User: My target is the sarcosine oxidase gamma subunit from Sphingomonadales, or possibly one domain of it: MCDVPAETAPASSLPRSRPLDGEAPRRIGAWQLAPRPHQRIRLARSRDPLAIPGALYRGPGELLLLAHDAEIPAAAQLHDMSAAFCCVDLTGPDPLAAIGLGNLEPLAPGDSLTTRLADIRVTLCGTSDGLLLITESHSADWLWNWLLARLAVA

My starting design is a 69-residue minibinder: MELSEMEGVSGVKVMPFPTRVILPFYFDGDEYSLRLNFDPEKVSQEEVIERIEKKGRRLAAILQEEAAQ

The predicted pose of the binder on its target:
Amino acid sequence: MCDVPAETAPASSLPRSRPLDGEAPRRIGAWQLAPRPHQRIRLARSRDPLAIPGALYRGPGELLLLAHDAEIPAAAQLHDMSAAFCCVDLTGPDPLAAIGLGNLEPLAPGDSLTTRLADIRVTLCGTSDGLLLITESHSADWLWNWLLARLAVA
Amino acid sequence: MELSEMEGVSGVKVMPFPTRVILPFYFDGDEYSLRLNFDPEKVSQEEVIERIEKKGRRLAAILQEEAAQ
Repeated sequence: MCDVPAETAPASSLPRSRPLDGEAPRRIGAWQLAPRPHQRIRLARSRDPLAIPGALYRGPGELLLLAHDAEIPAAAQLHDMSAAFCCVDLTGPDPLAAIGLGNLEPLAPGDSLTTRLADIRVTLCGTSDGLLLITESHSADWLWNWLLARLAVA
Repeated sequence: MELSEMEGVSGVKVMPFPTRVILPFYFDGDEYSLRLNFDPEKVSQEEVIERIEKKGRRLAAILQEEAAQ
């Protein structure tokens, strides 16, 4: 176990608003929608397909890593993308149906689906009590409001 | 009907691994994908491929319905 190295403050680490800053969890009927602040996300890029435990498929040669303890193949290029993505937790029953995907069987914990919701690219991952939704930060406010509206009529 | 034969769908590729299967495809130029994990001691990879392809067809059907509106 190596010590955590002294952290260098890149220019982008200056204080600034995060997407969904100030948003509290919202309860809509049987569901709760909550920002997941401070989720570490790394992007693993590679020319060849990679098999990294727990990684989420985002696209050709692109995997999202939410956990830090997986062994990463040397061929993979890692990018800390925590600021570029936002995460939202949807807790409640039948969460795919709640967001318009009720014809799909449930996502078991750890299974995932990358799709478009409200014309926004979103990665959905099954959790023990619902879904984790991951989108690019510039789309996060739009997705949040779309989800609130969708759940209100579910 | 196979996922690759559905209108609007292209680029279907089944990507099998020892404990998961990934199924990317394109619909009307946008990429979609599914990933299912499995325990090979409990279910065969072939069965998981059938499950993910079925889920892919259902997703494509949703996308077709939305595009028709």

Where does it sit?

Expert: The binder's third strand pairs with the target's backbone at S112 and T114. Its sheet covers target Y57, and its helix lies against the target loop around L101 to E105. All structures and binding outcomes here are predictions, with no measurements behind them.

User: Call the best design so far the parent. Binder Y32 rests on target T115 and R116, and binder L36 on target D111. What is the net effect of Y32F with L36E?

Expert: A large predicted loss in binding. The design has no reliable placement, so its contacts are unknown. A glutamate might repel target D111, but its effect cannot be separated from that of losing the tyrosine hydroxyl.

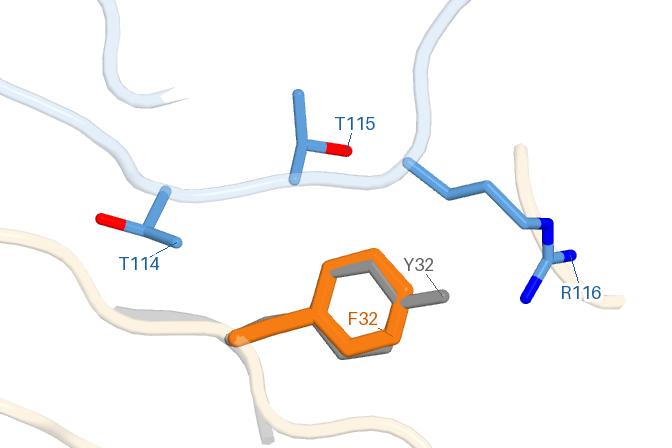
Y32F is shown near target T114, T115 and R116, with the old side chain gray, the new one orange and target residues blue. Dashes in these pictures mark polar contacts in a single prediction; the text counts only contacts that most of the models share.

User: Binder S33 touches target Y57 and pairs with the backbone of target T114. Can S33H be regarded as beneficial?

Expert: No, it is predicted to be detrimental. Histidine keeps the pairing, contacts target Y57, R58, G59 and T114, and hydrogen-bonds to the target R58 backbone. However, binder M15, P24 and E31 all lose contacts with target Y57, suggesting that the larger ring disturbs the surrounding fit.

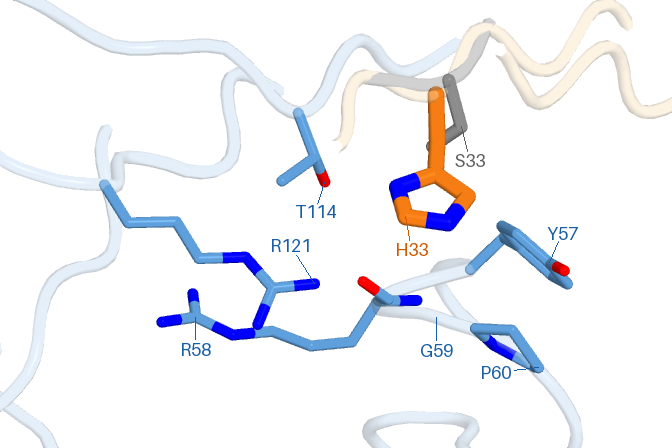
S33H is shown with target Y57, R58, G59 and T114.

User: Binder R20, on the second strand, only grazes target A51 to G54. Does R20I compromise recognition?

Expert: Yes, predicted recognition suffers severely, and no dependable pose emerges. The arginine's faint contacts do not explain so large a loss.

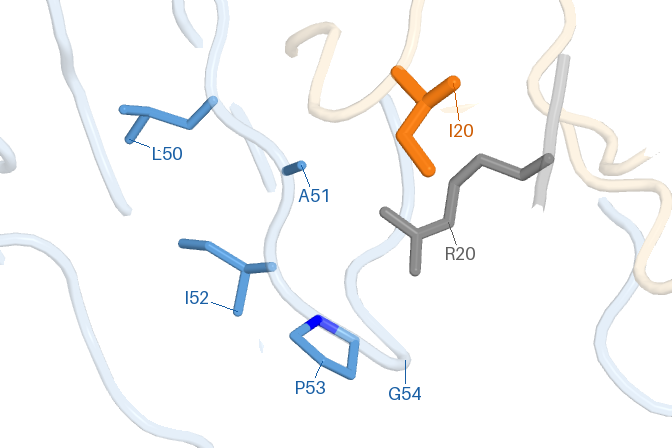
R20I is overlaid on the parent's pose beside target L50 to G54.

User: Binder E31 hydrogen-bonds to target Y57 and forms a salt bridge with target R121. Is the E31M design worse than the parent?

Expert: Yes, it is predicted to be far worse and cannot be placed with confidence. Methionine replaces neither polar interaction, and this particular parent may depend on them.

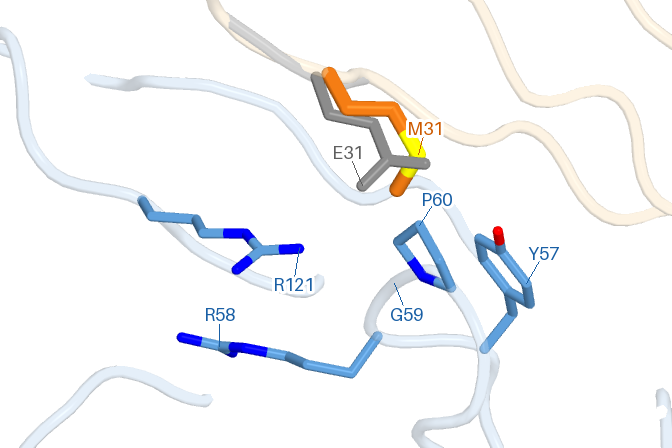
E31M is overlaid on the parent's pose near target Y57, P60 and R121.

User: Binder R35 pairs with target S112, touches target L56 and hydrogen-bonds to the target backbone at A55 and G110. Identify the impact of R35Y.

Expert: Predicted binding strength increases, and this design becomes the parent. Tyrosine keeps the pairing with target S112 and the bond to A55 and lies against both residues, while the L56 and G110 contacts go. The site may prefer a neutral side chain to a long, charged one.

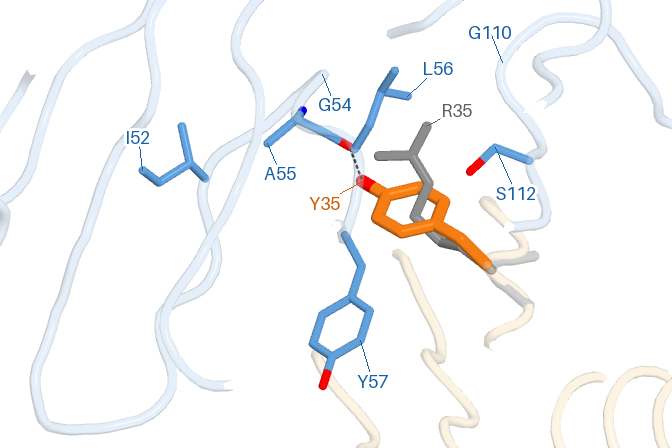
R35Y is shown among target A55, L56, G110 and S112.

User: The binder's own R58, on the helix, forms a salt bridge with target E105. I need something at least as good as the parent. Does R58Q clear that bar?

Expert: Yes, it roughly matches the parent in predicted binding, though a tie leaves the parent in place. Glutamine contacts target N103 and L104 and bonds to the E105 backbone, and binder K55 gains a bond to the target P106 backbone. These may offset losing the salt bridge and some packing by binder M15 and Y35.

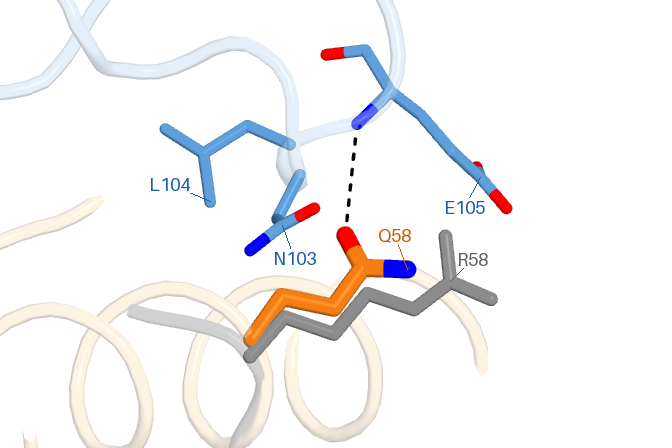
Binder R58Q is shown beside target N103, L104 and E105.

User: Nearby, binder I62 sits against target L101, N103 and L104. What is the net effect of combining I62L with R58D at that salt bridge?

Expert: A net gain in predicted binding, so both substitutions carry forward. The backbone of binder D58 bonds to target N103, and L62 keeps only the contact with target L101. Binder F17 reaches target P49 and binder K55 bonds to the target P106 backbone, while binder M15 leaves target Y57. The helix may settle better against the loop, but neither substitution can be credited alone.

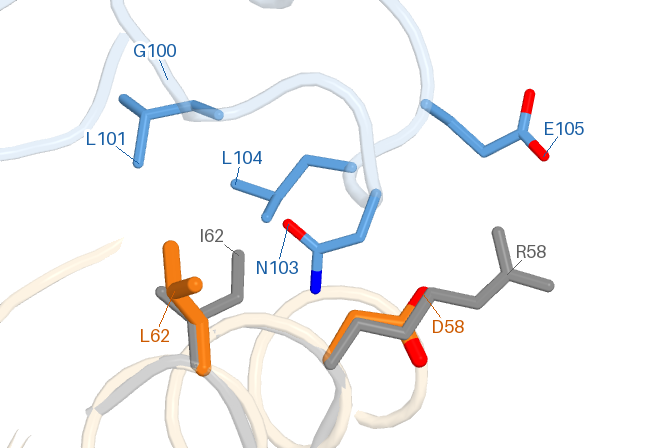
I62L and R58D are shown with target L101, N103, L104 and E105.

User: Binder M15, on the first strand, now leans on target P49. Is M15L beneficial?

Expert: No, it is computed to be inconsequential. Leucine only brushes target P49, which suggests that this contact contributes little.

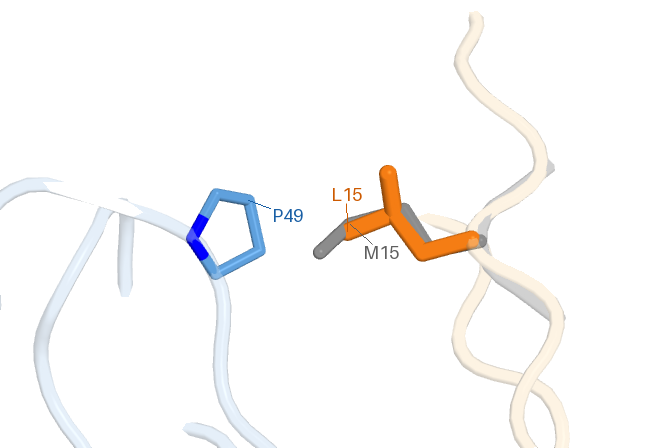
M15L is shown next to target P49.

User: Binder Y35 now lies against target A55, Y57 and S112 and bonds to the A55 backbone. Does Y35Q compromise recognition?

Expert: No, predicted recognition improves, making this the parent. Glutamine keeps the strand pairing and hydrogen-bonds to the target backbone at A55 and Y57. Binder R20 trades packing on target A51 for a bond to the A55 backbone, and binder M15 leaves target P49. A slimmer, flexible neutral side chain may fit this stretch of backbone better than a ring.

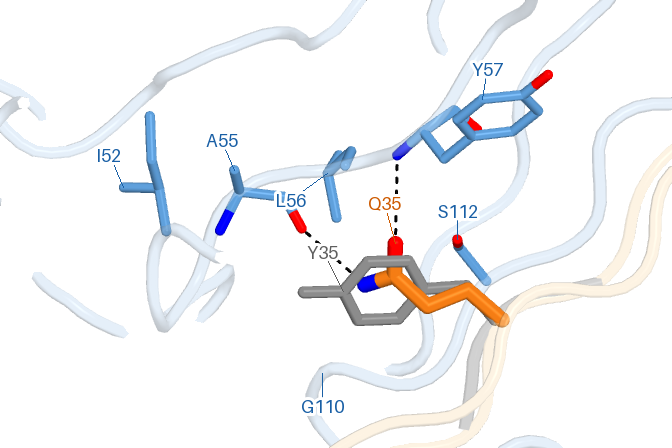
Y35Q is shown among target A55, Y57 and S112.

User: Binder K55, on the helix, hydrogen-bonds to the backbone of target E105. Is the K55V design worse than the parent?

Expert: No, its modelled binding is equivalent. Valine hardly reaches target L104 and E105, but binder R51 forms a salt bridge with that glutamate, and binder M15 and E31 regain target Y57. Those contacts may compensate.

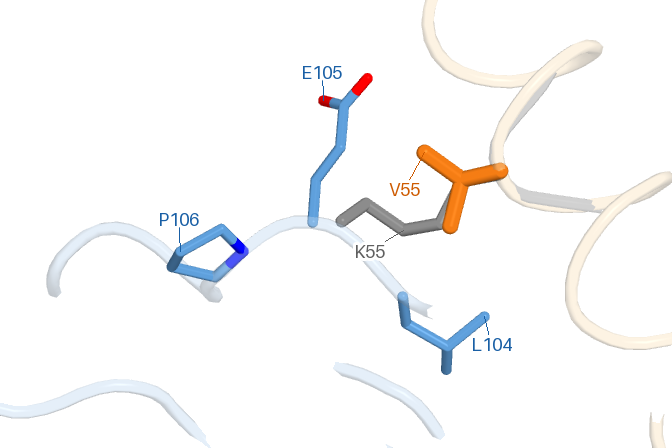
K55V is shown beside target L104, E105 and P106.

User: Binder Y32 rests on target T115 and R116, and binder Q35 bonds to target A55 and Y57. What is the impact of Y32F with Q35F?

Expert: Predicted binding strength decreases. F32 keeps the same packing, while F35 stays paired and lies against target Y57 and S112 without side-chain hydrogen bonds. Binder R20 loses its bond to target A55, and binder D30 its packing on target R116. A nonpolar ring may suit the backbone near position 35 poorly, though neither substitution is tested alone.

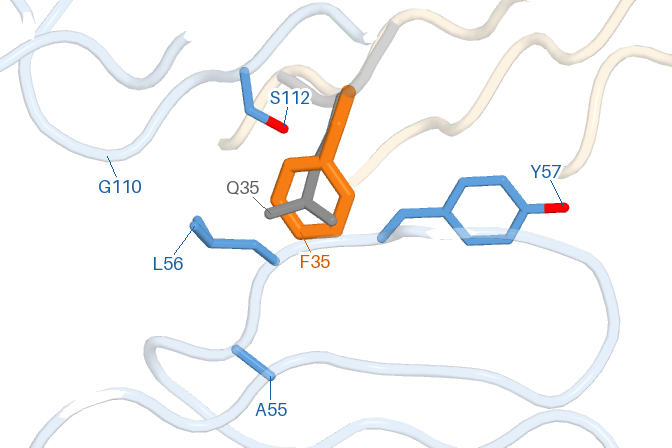
Q35F is shown with target A55, Y57 and S112.

User: Binder D30 lies against target R116 and forms a salt bridge with it. Is D30Y at least as good as the parent?

Expert: Yes, it is predicted to match it. Tyrosine still contacts target R116, and a ring against arginine may make up for the missing charge pair.

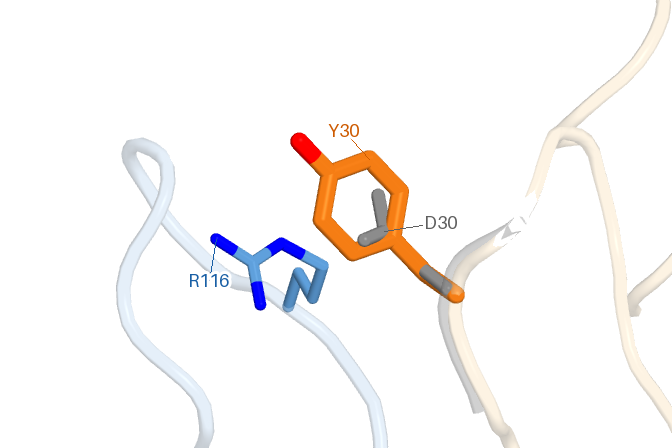
D30Y is shown next to target R116.

User: In this parent, binder E31 simply rests on target P60. What is the net effect of E31S?

Expert: Essentially none on predicted binding. Serine makes only glancing contact with target P60 and R121. The glutamate's earlier polar contacts are already absent in this parent, which may be why it is replaceable here.

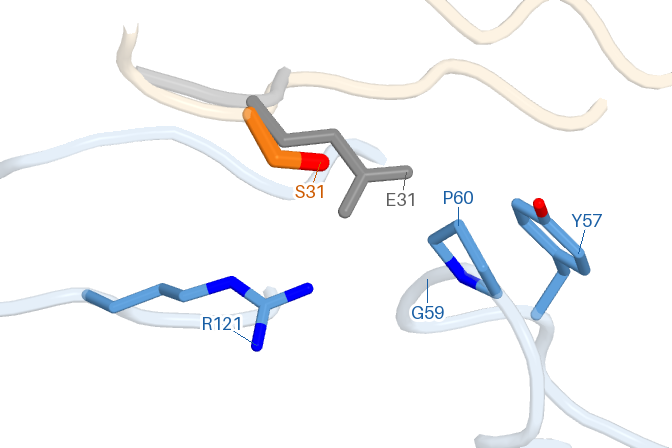
E31S is shown near target Y57, P60 and R121.

User: Binder L59, on the helix, lightly brushes target L104, L113 and T115. Can L59A be considered beneficial?

Expert: No, it is predicted to be highly detrimental, leaving no trustworthy pose. Such light contacts do not account for that. Leucine may support the packing of helix against sheet that presents both to the target.

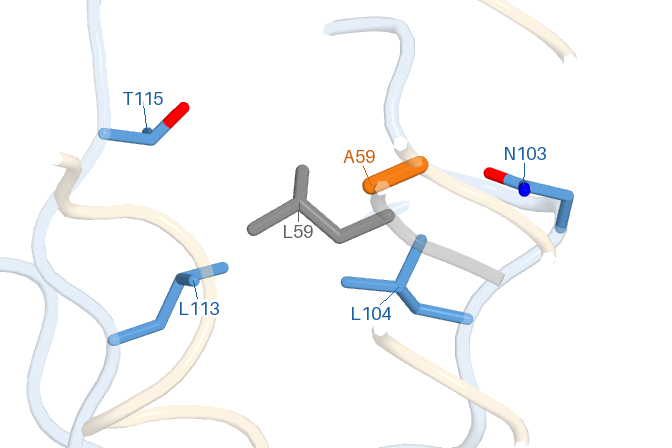
L59A is overlaid on the parent's pose near target L104, L113 and T115.

User: D30E alters the binder's salt bridge to target R116, and Q35A replaces the amide that bonds to target A55 and Y57. Does the pair compromise recognition?

Expert: No, predicted recognition is about the same. E30 keeps the salt bridge, and A35 keeps only the strand pairing. Binder M15 regains target P49, and binder E31 bonds to target Y57. The glutamine's hydrogen bonds therefore seem dispensable, at least in this combination.

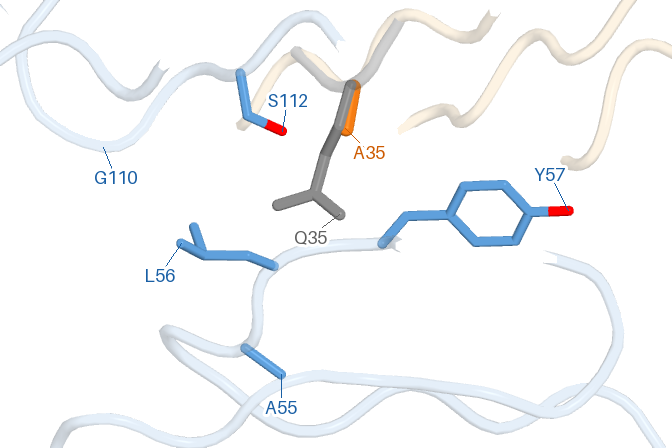
Q35A is shown among target A55, Y57 and S112.

User: Binder F17, on the first strand, covers target P49, L50 and A51. Is the F17Y design worse than the parent?

Expert: No, it is expected to bind about equally. Tyrosine only skims those residues, so close packing on this loop may be optional.

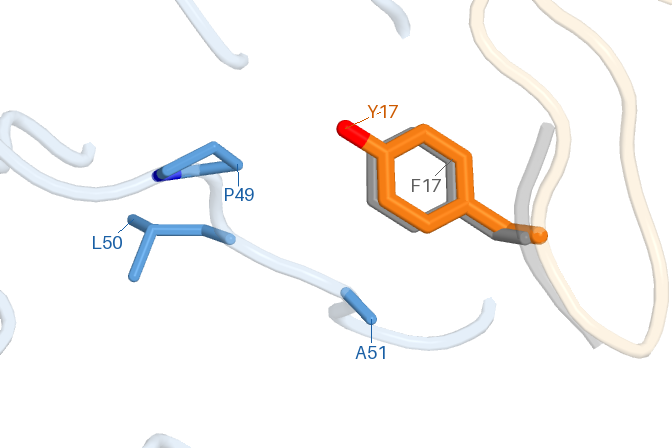
F17Y is shown beside target P49, L50 and A51.

User: Returning to binder E31, against target P60, identify the impact of E31I.

Expert: Computed binding strength is essentially unaffected. Isoleucine also rests on target P60, and binder S33 gains bonds to the target backbone at Y57 and R58. As with serine, this parent appears not to need a charge here.

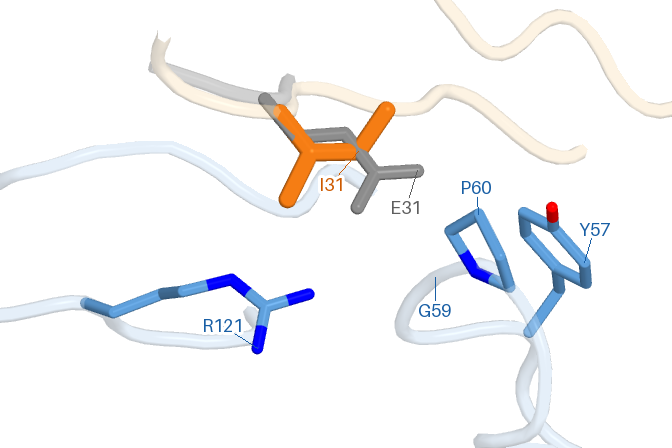
E31I is shown near target Y57, G59 and P60.

User: Binder I22, on the second strand, touches target Y57, and binder Q35 bonds to the target backbone at A55 and Y57. Does I22L with Q35M reach the parent's standard?

Expert: Yes, it matches it in the predictions, so the parent stays. L22 still touches target Y57, and M35 stays paired while contacting target Y57 and D111. Binder M15, R20 and P24 gain contacts with target P49, A51 and P60, respectively. Added packing may balance the lost hydrogen bonds.

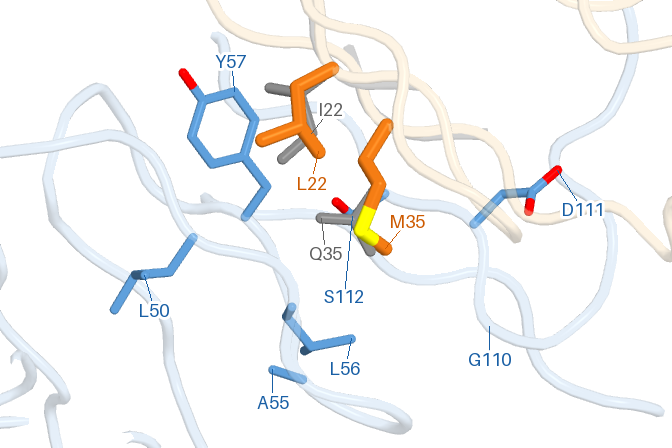
Q35M and I22L are shown with target A55, Y57, D111 and S112.

User: Which design is best overall?

Expert: The one carrying R35Q, R58D and I62L, which has a confidently modelled interface and is predicted to bind far better than the start: MELSEMEGVSGVKVMPFPTRVILPFYFDGDEYSLQLNFDPEKVSQEEVIERIEKKGRDLAALLQEEAAQ

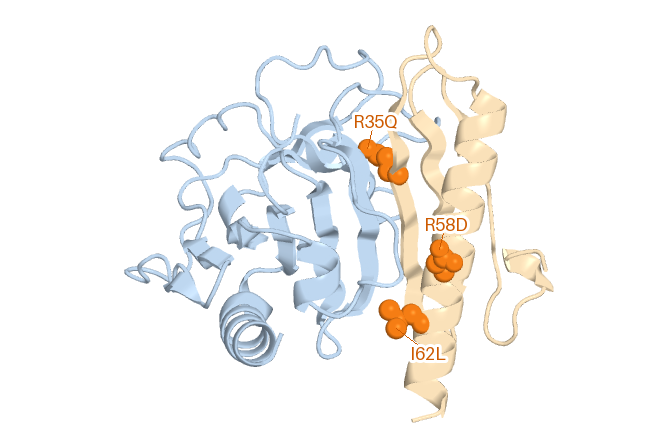
The whole final complex is shown with the target pale blue, the binder pale orange and side chains that differ from the start as orange spheres.

User: What does this target want from a binder?

Expert: The predictions favor a strand that pairs through binder positions 33 and 35 with target T114 and S112. Around it, binder Y32 covers target T115 and R116, binder L34 meets target L113, and binder L36 and N37 engage target D111. Binder I22 and P24 offer target Y57 a nonpolar surface.

On the binder, they favor small serine over histidine at 33 and a neutral, nonaromatic residue at 35. There, glutamine beats tyrosine, which beats arginine, while alanine and methionine hold level alongside other substitutions. On the helix, they favor D58 and L62 together, with leucine kept at 59. Positions 15, 17, 30 and 55 tolerate the replacements tried.

They argue against R20I and L59A, however slight the replaced residues' contacts look, and against Y32F combined with either L36E or Q35F. Binder E31 seems worth keeping while it bonds to target Y57 and R121, and becomes replaceable where it merely rests on target P60.